Shaping a minibinder for a histidine kinase

One aspartate stands out on this histidine kinase from an Actinomycetes bacterium: it sits on a helix beside a hydrophobic patch, and two arginines and a tyrosine of the starting binder converge on it. Nothing here rests on measurement, as every structure and outcome is predicted.

The target, possibly a single domain of the kinase: MIEQSPVEEFDAELNRVVTRLRTIALAKLPDIAAPVEQLTTELLRLCSNFGDPAPPSLPSYELRASGDVVMVLATDARNAARDDQQVQEITAALTAARRALP

The 76-residue starting binder: METLRAFQGIYIDKETGEPFYMLIVRNKKKGEYDIMNAKIDIEKLNAKLVSKNISEDGTSALYEFEITEEELKKIQ

Modelled complex:
């Protein structure tokens, strides 16, 4: 696919981030904590801004589940998004996280 | 008779072979997420499976389902 819609770009970037989080070695989980916290906080903020109220932060969870947590939050934000610009905001958050992950 | 979105995560630790379970429940009316270390048996509950996402190496899976709040109380 050479040209992609905003939704296709979102799907691709989400898959990259989730796959990275699912494949990181258990011993390296402390290295992802900050980027994951930044990402989940931004996804919650975006979801609320798009009109689907979400809390400012999540309850605690084990970081080995972070890929699925990100998938859930990104999917909720995507479902709340009303136009291509809002979808692109979610993708930008995912890209920033991908670049910050070890 | 409120239905909730729920997600069951199942993870196999590649080093120990032991499973780890997570349940995420989204309550859109309250604007909340609940996250807990719990396994549910979807076959024993009145829940509707919406999707499943399984990793390429088969060591993790995320199941999305719809379940009533009343039915969810049975696993607590």
């Amino acid at each position: 696919m050479i040209e992609q819609s905003p939704v296709e770009e979102f799907d691709a970037e989400l898959n990259r981030v989730v796959t990275r989080l699912r494949t990181i070695a258990l011993a390296k989980l402390p290295d992802i904590a900050a980027p994951v916290e930044q990402l989940t906080t931004e996804l919650l903020r975006l979801c609320s801004n798009f009109g689907d109220p979400a809390p400012p932060s999540l309850p605690s969870y084990e970081l080995r589940a972070s890929g699925d947590v990100v998938m859930v939050l990104a999917t909720d934000a995507r479902n709340a998004a009303r136009d291509d610009q809002q979808v692109q905001e979610i993708t930008a958050a995912l890209t920033a996280a991908r670049r910050a992950l070890p | 008779m409120e239905t909730l979105r729920a997600f069951q995560g199942i993870y196999i630790d590649k080093e120990t072979g032991e499973p780890f379970y997570m349940l995420i429940v989204r309550n859109k009316k309250k604007g909340e997420y609940d996250i807990m270390n719990a396994k549910i048996d979807i076959e024993k509950l009145n829940a509707k499976l919406v999707s499943k996402n399984i990793s390429e190496d088969g060591t993790s899976a995320l199941y999305e389902f719809e379940i009533t709040e009343e039915e969810l109380k049975k696993i607590q």

That aspartate is target Asp76, and the binder lays its strands across it and the surrounding helices and loops. Each mutant is compared with the parent sequence, the best design so far, which stays unchanged unless replacements are carried forward. Replacements always refer to the binder.

Problem 1. Is F20W/Y33R/I35V likely to harm binding? Binder Phe20 rests on target Glu62 and Arg64. On the third strand, Tyr33 fills the target's Leu44, Pro55, Leu58 and Leu73 patch and hydrogen-bonds to Asp76, while Ile35 meets target Leu58, Pro59 and Tyr61.

Solution. Yes, severe harm is predicted, and no reliable pose emerges. Putting a charge among leucines is a plausible cause.

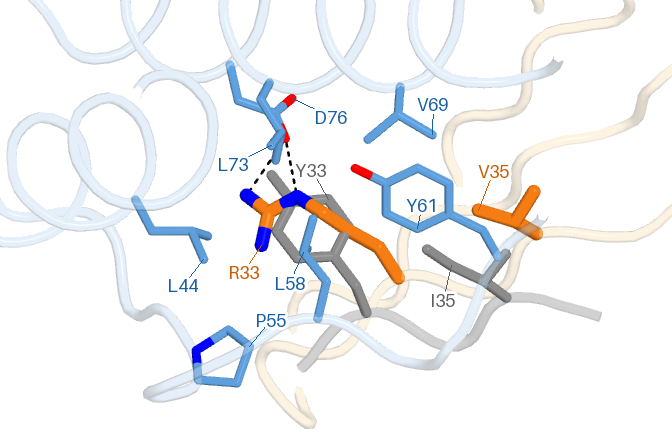
Y33R/I35V near target Leu44, Leu58 and Asp76, with old side chains gray, new ones orange and target residues blue. Only one of the repeated predictions is pictured each time, with dashes for its possible hydrogen bonds; the text counts only contacts that most of the models share.

Problem 2. Should we worry about R5H/I24Y/L62F? Binder Arg5 pairs with target Asp76, Ile24 touches target Val69 and Val72, and Leu62 lies against target Asp68 and Met71.

Solution. Yes, binding is predicted to worsen greatly. The binder's placement becomes uncertain, perhaps because larger rings crowd the target helix.

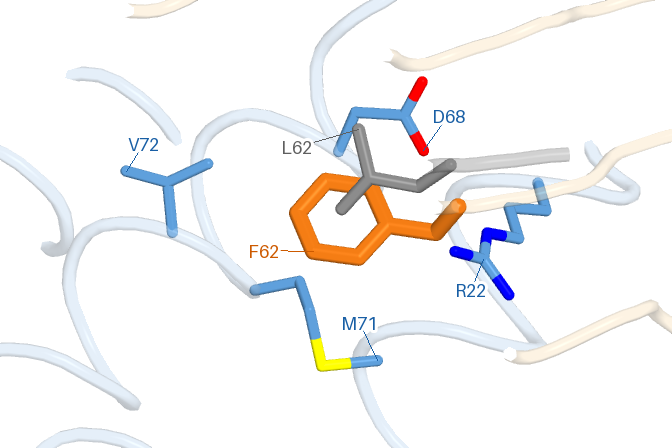
L62F beside target Asp68, Met71 and Val72.

Problem 3. Would F7Y/G9F/K14P tighten or loosen the grip? On the first strand, Phe7 touches target Val72; binder Gly9 and loop residue Lys14 have no steady partner.

Solution. Tighten it, by prediction, so these replacements carry forward. Tyr7 keeps target Val72 and hydrogen-bonds to Asp76, although binder Arg5 loses its salt bridge. Phe9 covers target Ala65 and Asp68, while Pro14 makes no steady contact. The added hydroxyl and ring may both help.

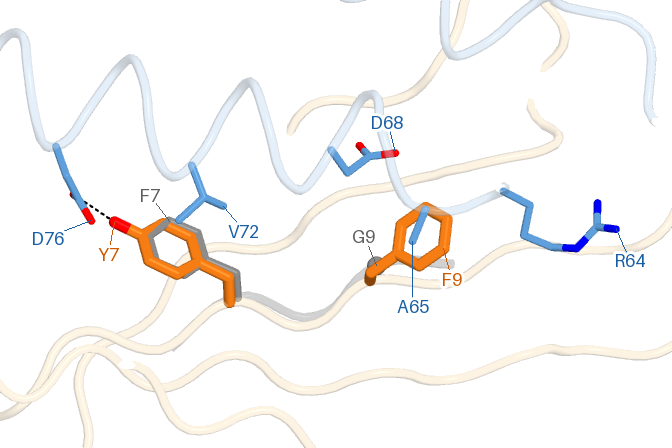
F7Y/G9F with target Ala65, Asp68, Val72 and Asp76.

Problem 4. How does Y11F/Y33R/N53G/A61R look for binding? Binder Tyr11 leans on target Arg64, Tyr33 occupies the leucine patch, Asn53 hydrogen-bonds to target Arg22 and touches Met71, and Ala61 grazes target Asp68.

Solution. Very poor: predicted binding deteriorates sharply, with no dependable pose. Arginine at position 33 is again a suspect, though not isolated.

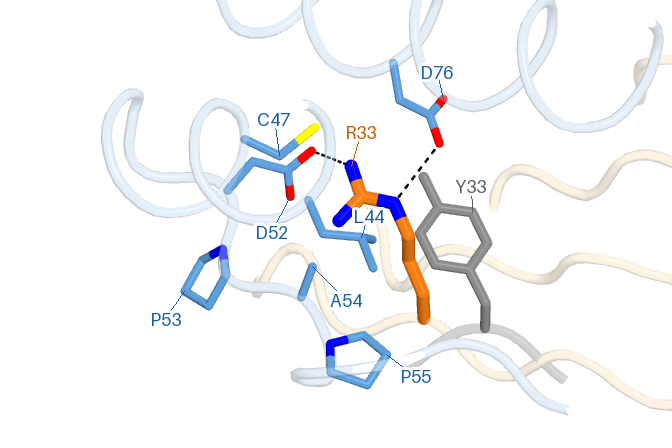
Y33R near target Leu44, Pro55 and Asp76.

Problem 5. How does M22G/R26Q/K28F/N53L affect recognition? Binder Met22 touches target Ala65, Arg26 and Lys28 form salt bridges with target Asp76 and Asp52 respectively, and Asn53 bonds to target Arg22.

Solution. Recognition is predicted to suffer badly, and the binder cannot be placed with confidence. Removing two positive charges that face aspartates probably contributes.

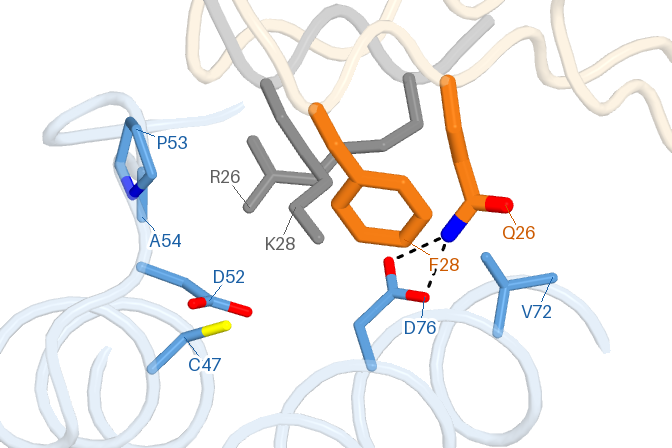
R26Q/K28F near target Asp52, Pro53 and Asp76.

Problem 6. Should we expect F9K/M22K/Y33V/L62V to boost binding? Binder Phe9 and Met22 share target Ala65, Tyr33 fills the leucine patch, and Leu62 covers target Asp68, Met71 and Val72.

Solution. No, expect a steep decline. The pose shifts and Lys22 pairs with target Glu62, but Lys9 only brushes target Asp68, Val33 retains just target Pro55 and Leu58, and Val62 disengages. The lost packing apparently outweighs the new charge pairing.

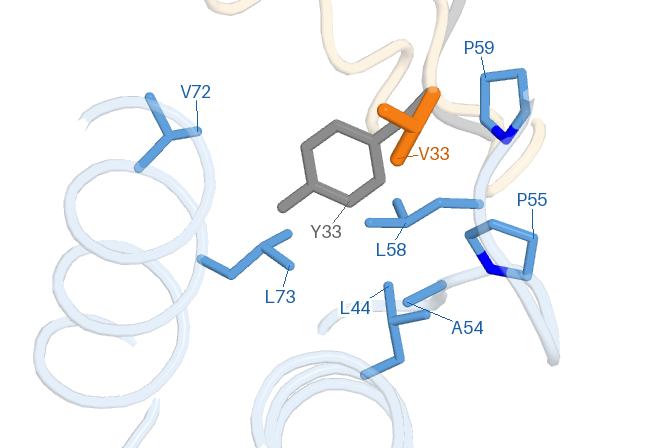
Y33V amid target Leu44, Pro55, Leu58 and Leu73.

Problem 7. Is Y11M/R26V/K28W/Y33R likely to be harmful? Binder Tyr11 contacts target Arg64, Arg26 and Tyr33 hold target Asp76, and Lys28 pairs with target Asp52.

Solution. Yes, predicted binding falls far, without a trustworthy pose. Arg33 presumably cannot replace both the tyrosine ring and the neighboring salt bridges.

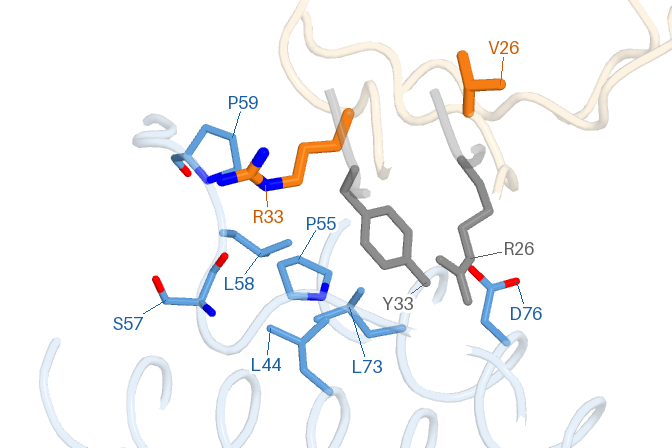
Y33R/R26V laid onto the parent sequence's pose, near target Leu44, Leu58 and Asp76.

Problem 8. Is Y7N/F9Y/K28Y/G31P cause for concern? Binder Tyr7 meets target Val72 and Asp76, Phe9 covers target Ala65 and Asp68, Lys28 pairs with target Asp52, and Gly31 skims the target's Pro53 to Pro55 loop.

Solution. Yes, much weaker binding is predicted. No convincing pose remains to explain it, though losing a ring and a charge could matter.

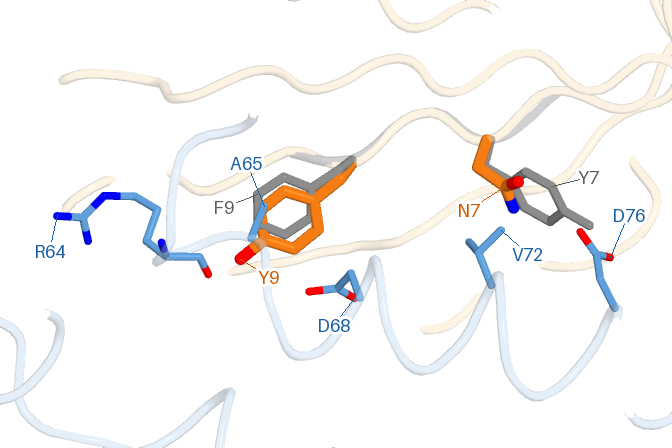
F9Y/Y7N laid onto the parent sequence's pose, near target Ala65, Asp68 and Val72.

Problem 9. Would F20H/I24V/I35V tighten or loosen the hold? Binder Phe20 touches target Glu62, Ile24 lightly meets target Val69 and Val72, and Ile35 sits against target Leu58, Pro59 and Tyr61.

Solution. Loosen it greatly, in the model. His20 and Val24 have no steady partners, and Val35 loses target Leu58. Even modest trimming seems costly when several side chains shrink together.

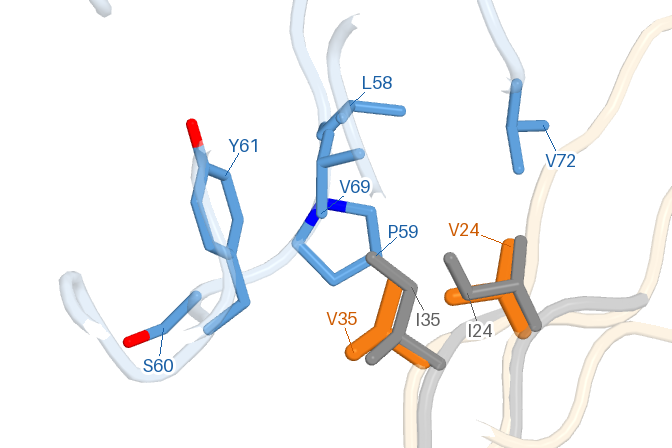
I35V/I24V with target Leu58, Tyr61, Val69 and Val72.

Problem 10. How does Y7H/R26F/G31S/A61P look? Binder Tyr7 and Arg26 engage target Asp76, with Arg26 also bonding to the target backbone at Asp52 and Pro53. Binder Gly31 and Ala61 make only glancing contact.

Solution. Poor, with a large predicted loss. In a shifted pose, Ser31 bonds to the backbone of target Pro53, but His7 and Phe26 form no bond to target Asp76, which may explain the decline.

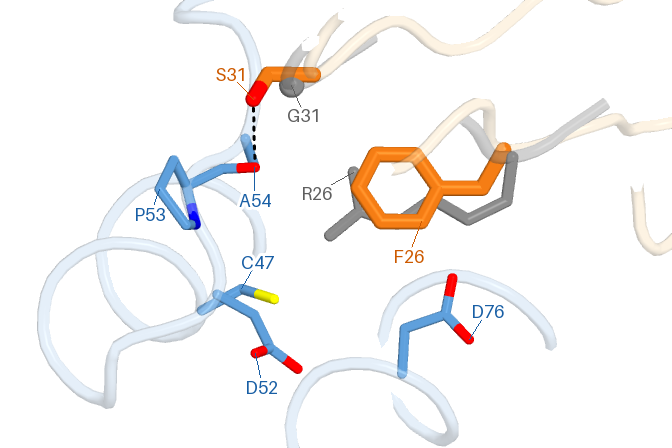
R26F/G31S beside target Asp52, Pro53 and Asp76.

Problem 11. What does R26H/K28Y/Y33K/L62N do to recognition? Binder Arg26 and Lys28 pair with target aspartates, Tyr33 sits in the leucine patch, and Leu62 rests on the target helix around Met71.

Solution. Predicted recognition suffers heavily, leaving no credible pose. Charge pairing and hydrophobic packing are probably lost together.

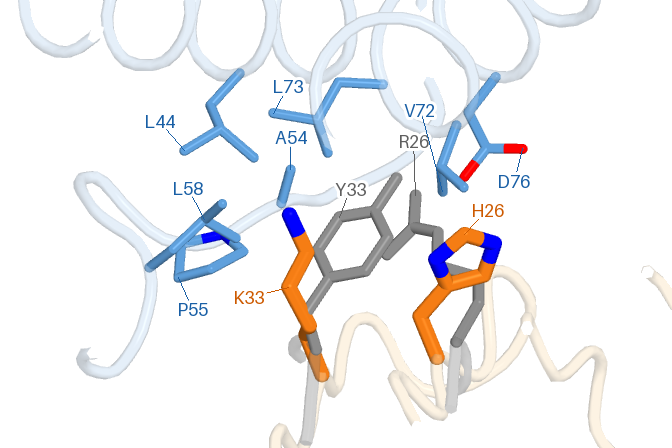
Y33K/R26H laid onto the parent sequence's pose, near target Leu44, Leu73 and Asp76.

Problem 12. Should F9G/G31N/I54V/L62M boost binding? Binder Phe9 and Leu62 both contact target Asp68, Gly31 skims the target loop, and Ile54 grazes target Arg22.

Solution. No, expect little change. Gly9 gives up the ring's packing, Val54 has no steady contact, and Met62 keeps leucine's partners. Asn31 settles on target Ala54 and Pro55, and binder Asp13 pairs with target Arg64, so gains may offset losses.

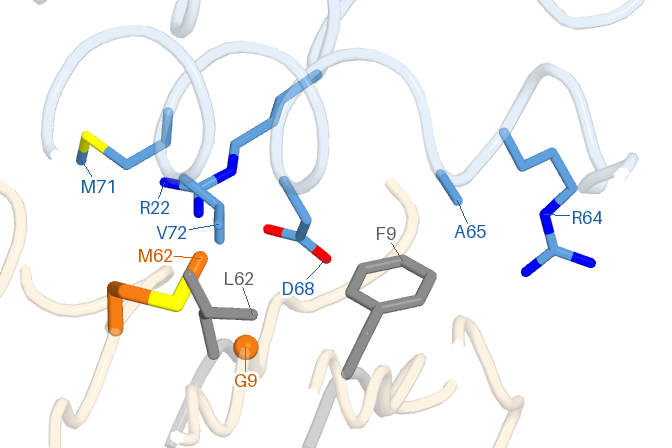
L62M/F9G with target Ala65, Asp68, Met71 and Val72.

Problem 13. Is Y11S/F20A/K28H/G31N likely to hurt binding? Binder Tyr11, Phe20 and Lys28 contact target Arg64, Glu62 and Asp52 respectively, while Gly31 hardly reaches the target loop.

Solution. Yes, harm is predicted. Ser11 and Ala20 lose most contact, His28 offers target Asp52 a hydrogen bond in place of a salt bridge, and Asn31 touches target Pro53. Removing two rings plausibly contributes.

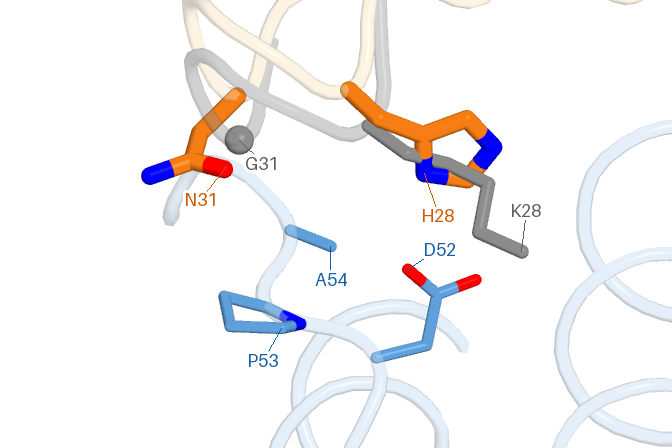
G31N/K28H beside target Asp52, Pro53 and Ala54.

Problem 14. Should Y11N/M22T/K28R/V50L worry us? Binder Tyr11 touches target Arg64, second-strand Met22 touches target Ala65, and Lys28 pairs with target Asp52. Binder Val50 has no steady partner.

Solution. No, binding is predicted to improve greatly, and this mutant becomes the parent sequence. Asn11 and Thr22 both hydrogen-bond to target Asp68, and Asn11 also bonds to target Arg22. Arg28 bridges target Asp52 and Asp76, while Leu50 stays off the interface. Binder Phe9 now meets target Met71 and Val72, and Tyr7 loses its hydrogen bond. Short donors may help by satisfying a partly covered Asp68.

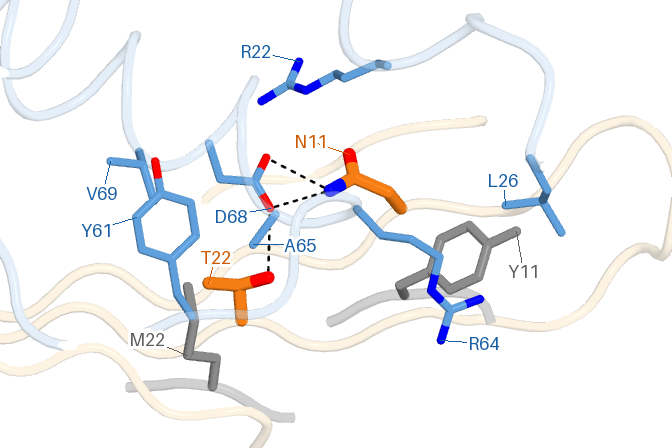
M22T/Y11N with target Arg22, Ala65 and Asp68.

Problem 15. How does N11Y/F20M/E32Q/I35L look for binding? Binder Asn11 bonds to target Arg22 and Asp68; Phe20 covers target Glu62, Arg64 and Ala65; Glu32 brushes target Pro55; and Ile35 meets target Leu58, Tyr61 and Val69.

Solution. Poor: computed binding drops sharply. Tyr11 loses the hydrogen bonds, Met20 scarcely reaches target Arg64, Gln32 has no steady contact, and Leu35 touches only target Pro59. Both bonding and fit seem to suffer.

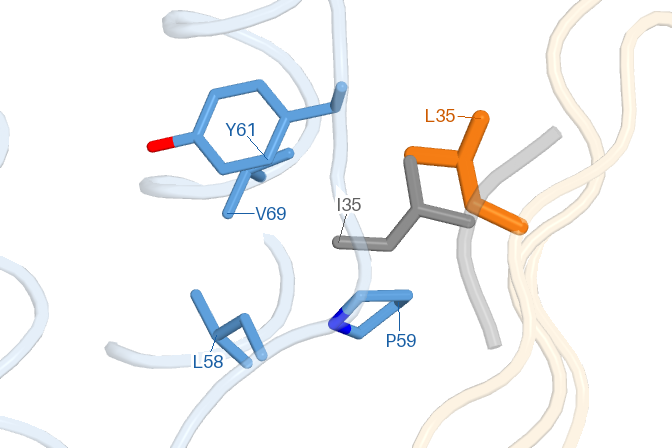
I35L among target Leu58, Pro59, Tyr61 and Val69.

Problem 16. Would E2N/G31N tighten or loosen the grip? Binder Glu2 lies in a loop without steady contact, and third-strand Gly31 skims target Pro53 to Pro55.

Solution. Tighten it, the prediction says, and both replacements are kept. Asn31 rests on target Ala54 and Pro55, while Asn2 remains unengaged. Binder Glu15 gains a bond to the backbone of target Leu26, although Arg28 releases target Asp76. Asn31 is the likelier contributor, but it came with no gain in earlier combinations.

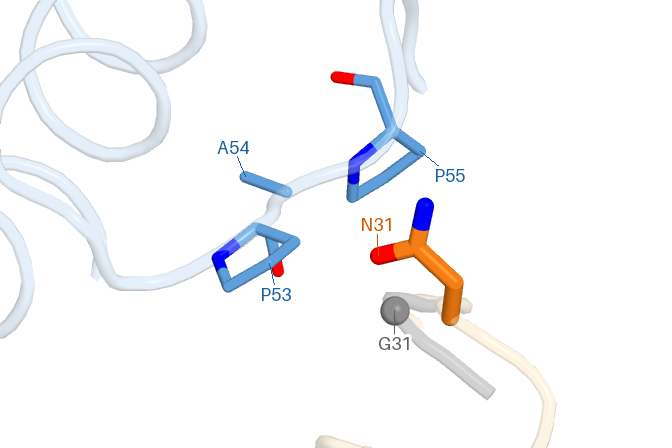
G31N beside target Pro53, Ala54 and Pro55.

Problem 17. How does Y7W/P14V/E15W affect recognition? Binder Tyr7 touches target Val72, while loop residues Pro14 and Glu15 meet target Thr23, Ala25 and Leu26.

Solution. Predicted recognition looks essentially the same. Trp7 covers target Val72 and Asp76, Val14 keeps target Thr23, and Trp15 bonds to the target backbone at Ile24 instead of Leu26. These appear to be even trades.

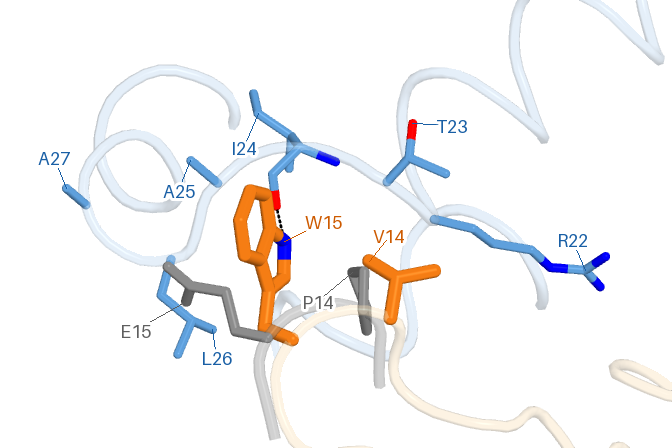
E15W/P14V near target Thr23, Ile24, Ala25 and Leu26.

Problem 18. Should we expect a boost from M1P/D34S? Neither binder Met1 nor third-strand Asp34 steadily touches the target.

Solution. No, expect no real change. The new residues also stay clear of the interface, which probably explains it.

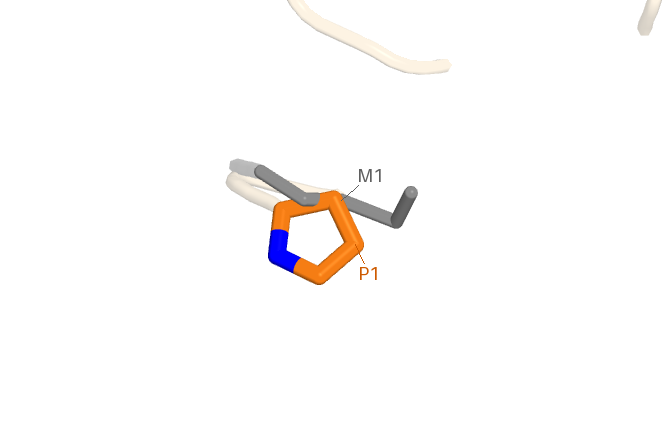
M1P, with no target residue close enough to draw.

Problem 19. Is N11W/M36L/A38K/L72F likely to harm binding? Binder Asn11 bonds to target Arg22 and Asp68, whereas binder Met36, Ala38 and Leu72 lack steady contacts.

Solution. No, a benefit is predicted, and all four replacements carry forward. Trp11 keeps a hydrogen bond to target Asp68 and lies against target Arg22 and Arg64; the other three remain out of contact. An indole offers both a donor and a broad face for arginines, a likely explanation, although indirect help from the others cannot be excluded.

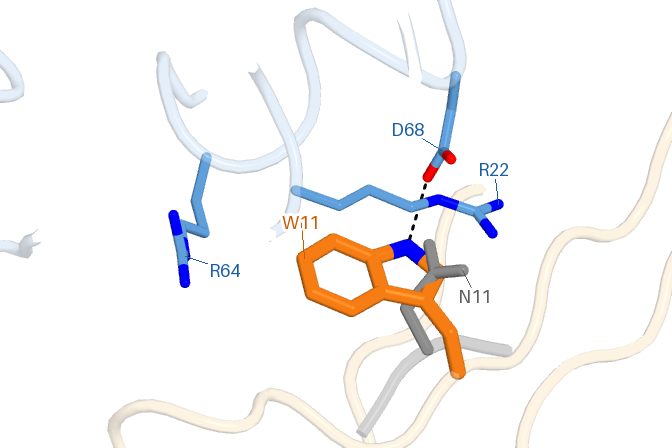
N11W with target Arg22, Arg64 and Asp68.

This last mutant is the best design overall, with a confidently modelled interface and far better predicted binding than the start: MNTLRAYQFIWIDPETGEPFYTLIVRNRKKNEYDILNKKIDIEKLNAKLLSKNISEDGTSALYEFEITEEEFKKIQ

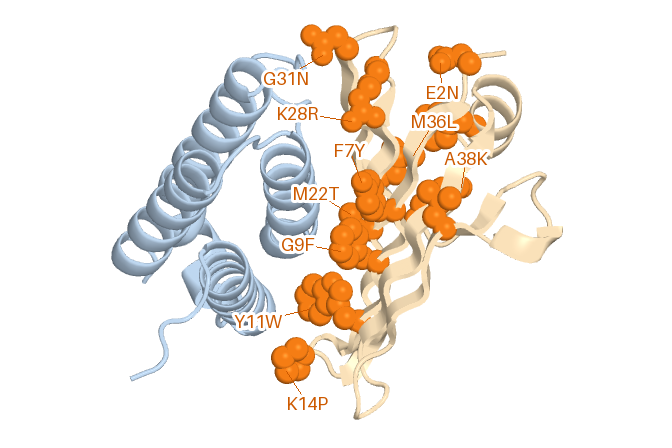
The final complex, with the target pale blue, the binder pale orange and side chains that differ from the start as orange spheres.

For the target's hydrophobic patch, the predictions favor binder Tyr33, with its ring among leucines and its hydroxyl on target Asp76, supported by binder Ile24 and Ile35. Facing target Asp52 and Asp76, they favor positive charges at binder positions 26 and 28, with Asn31 against the adjoining target loop. Around target Asp68, they favor donors that reach the carboxylate: binder Thr22, and tryptophan or asparagine at position 11. Rings at binder positions 7, 9 and 20 cover the target helix, though the loss of Phe9 can apparently be offset.

The predictions argue against a charged or small residue at binder position 33, against removing the positive charges, and against shrinking several packing side chains at once. Because every mutant combines replacements, each preference for a single position remains an inference.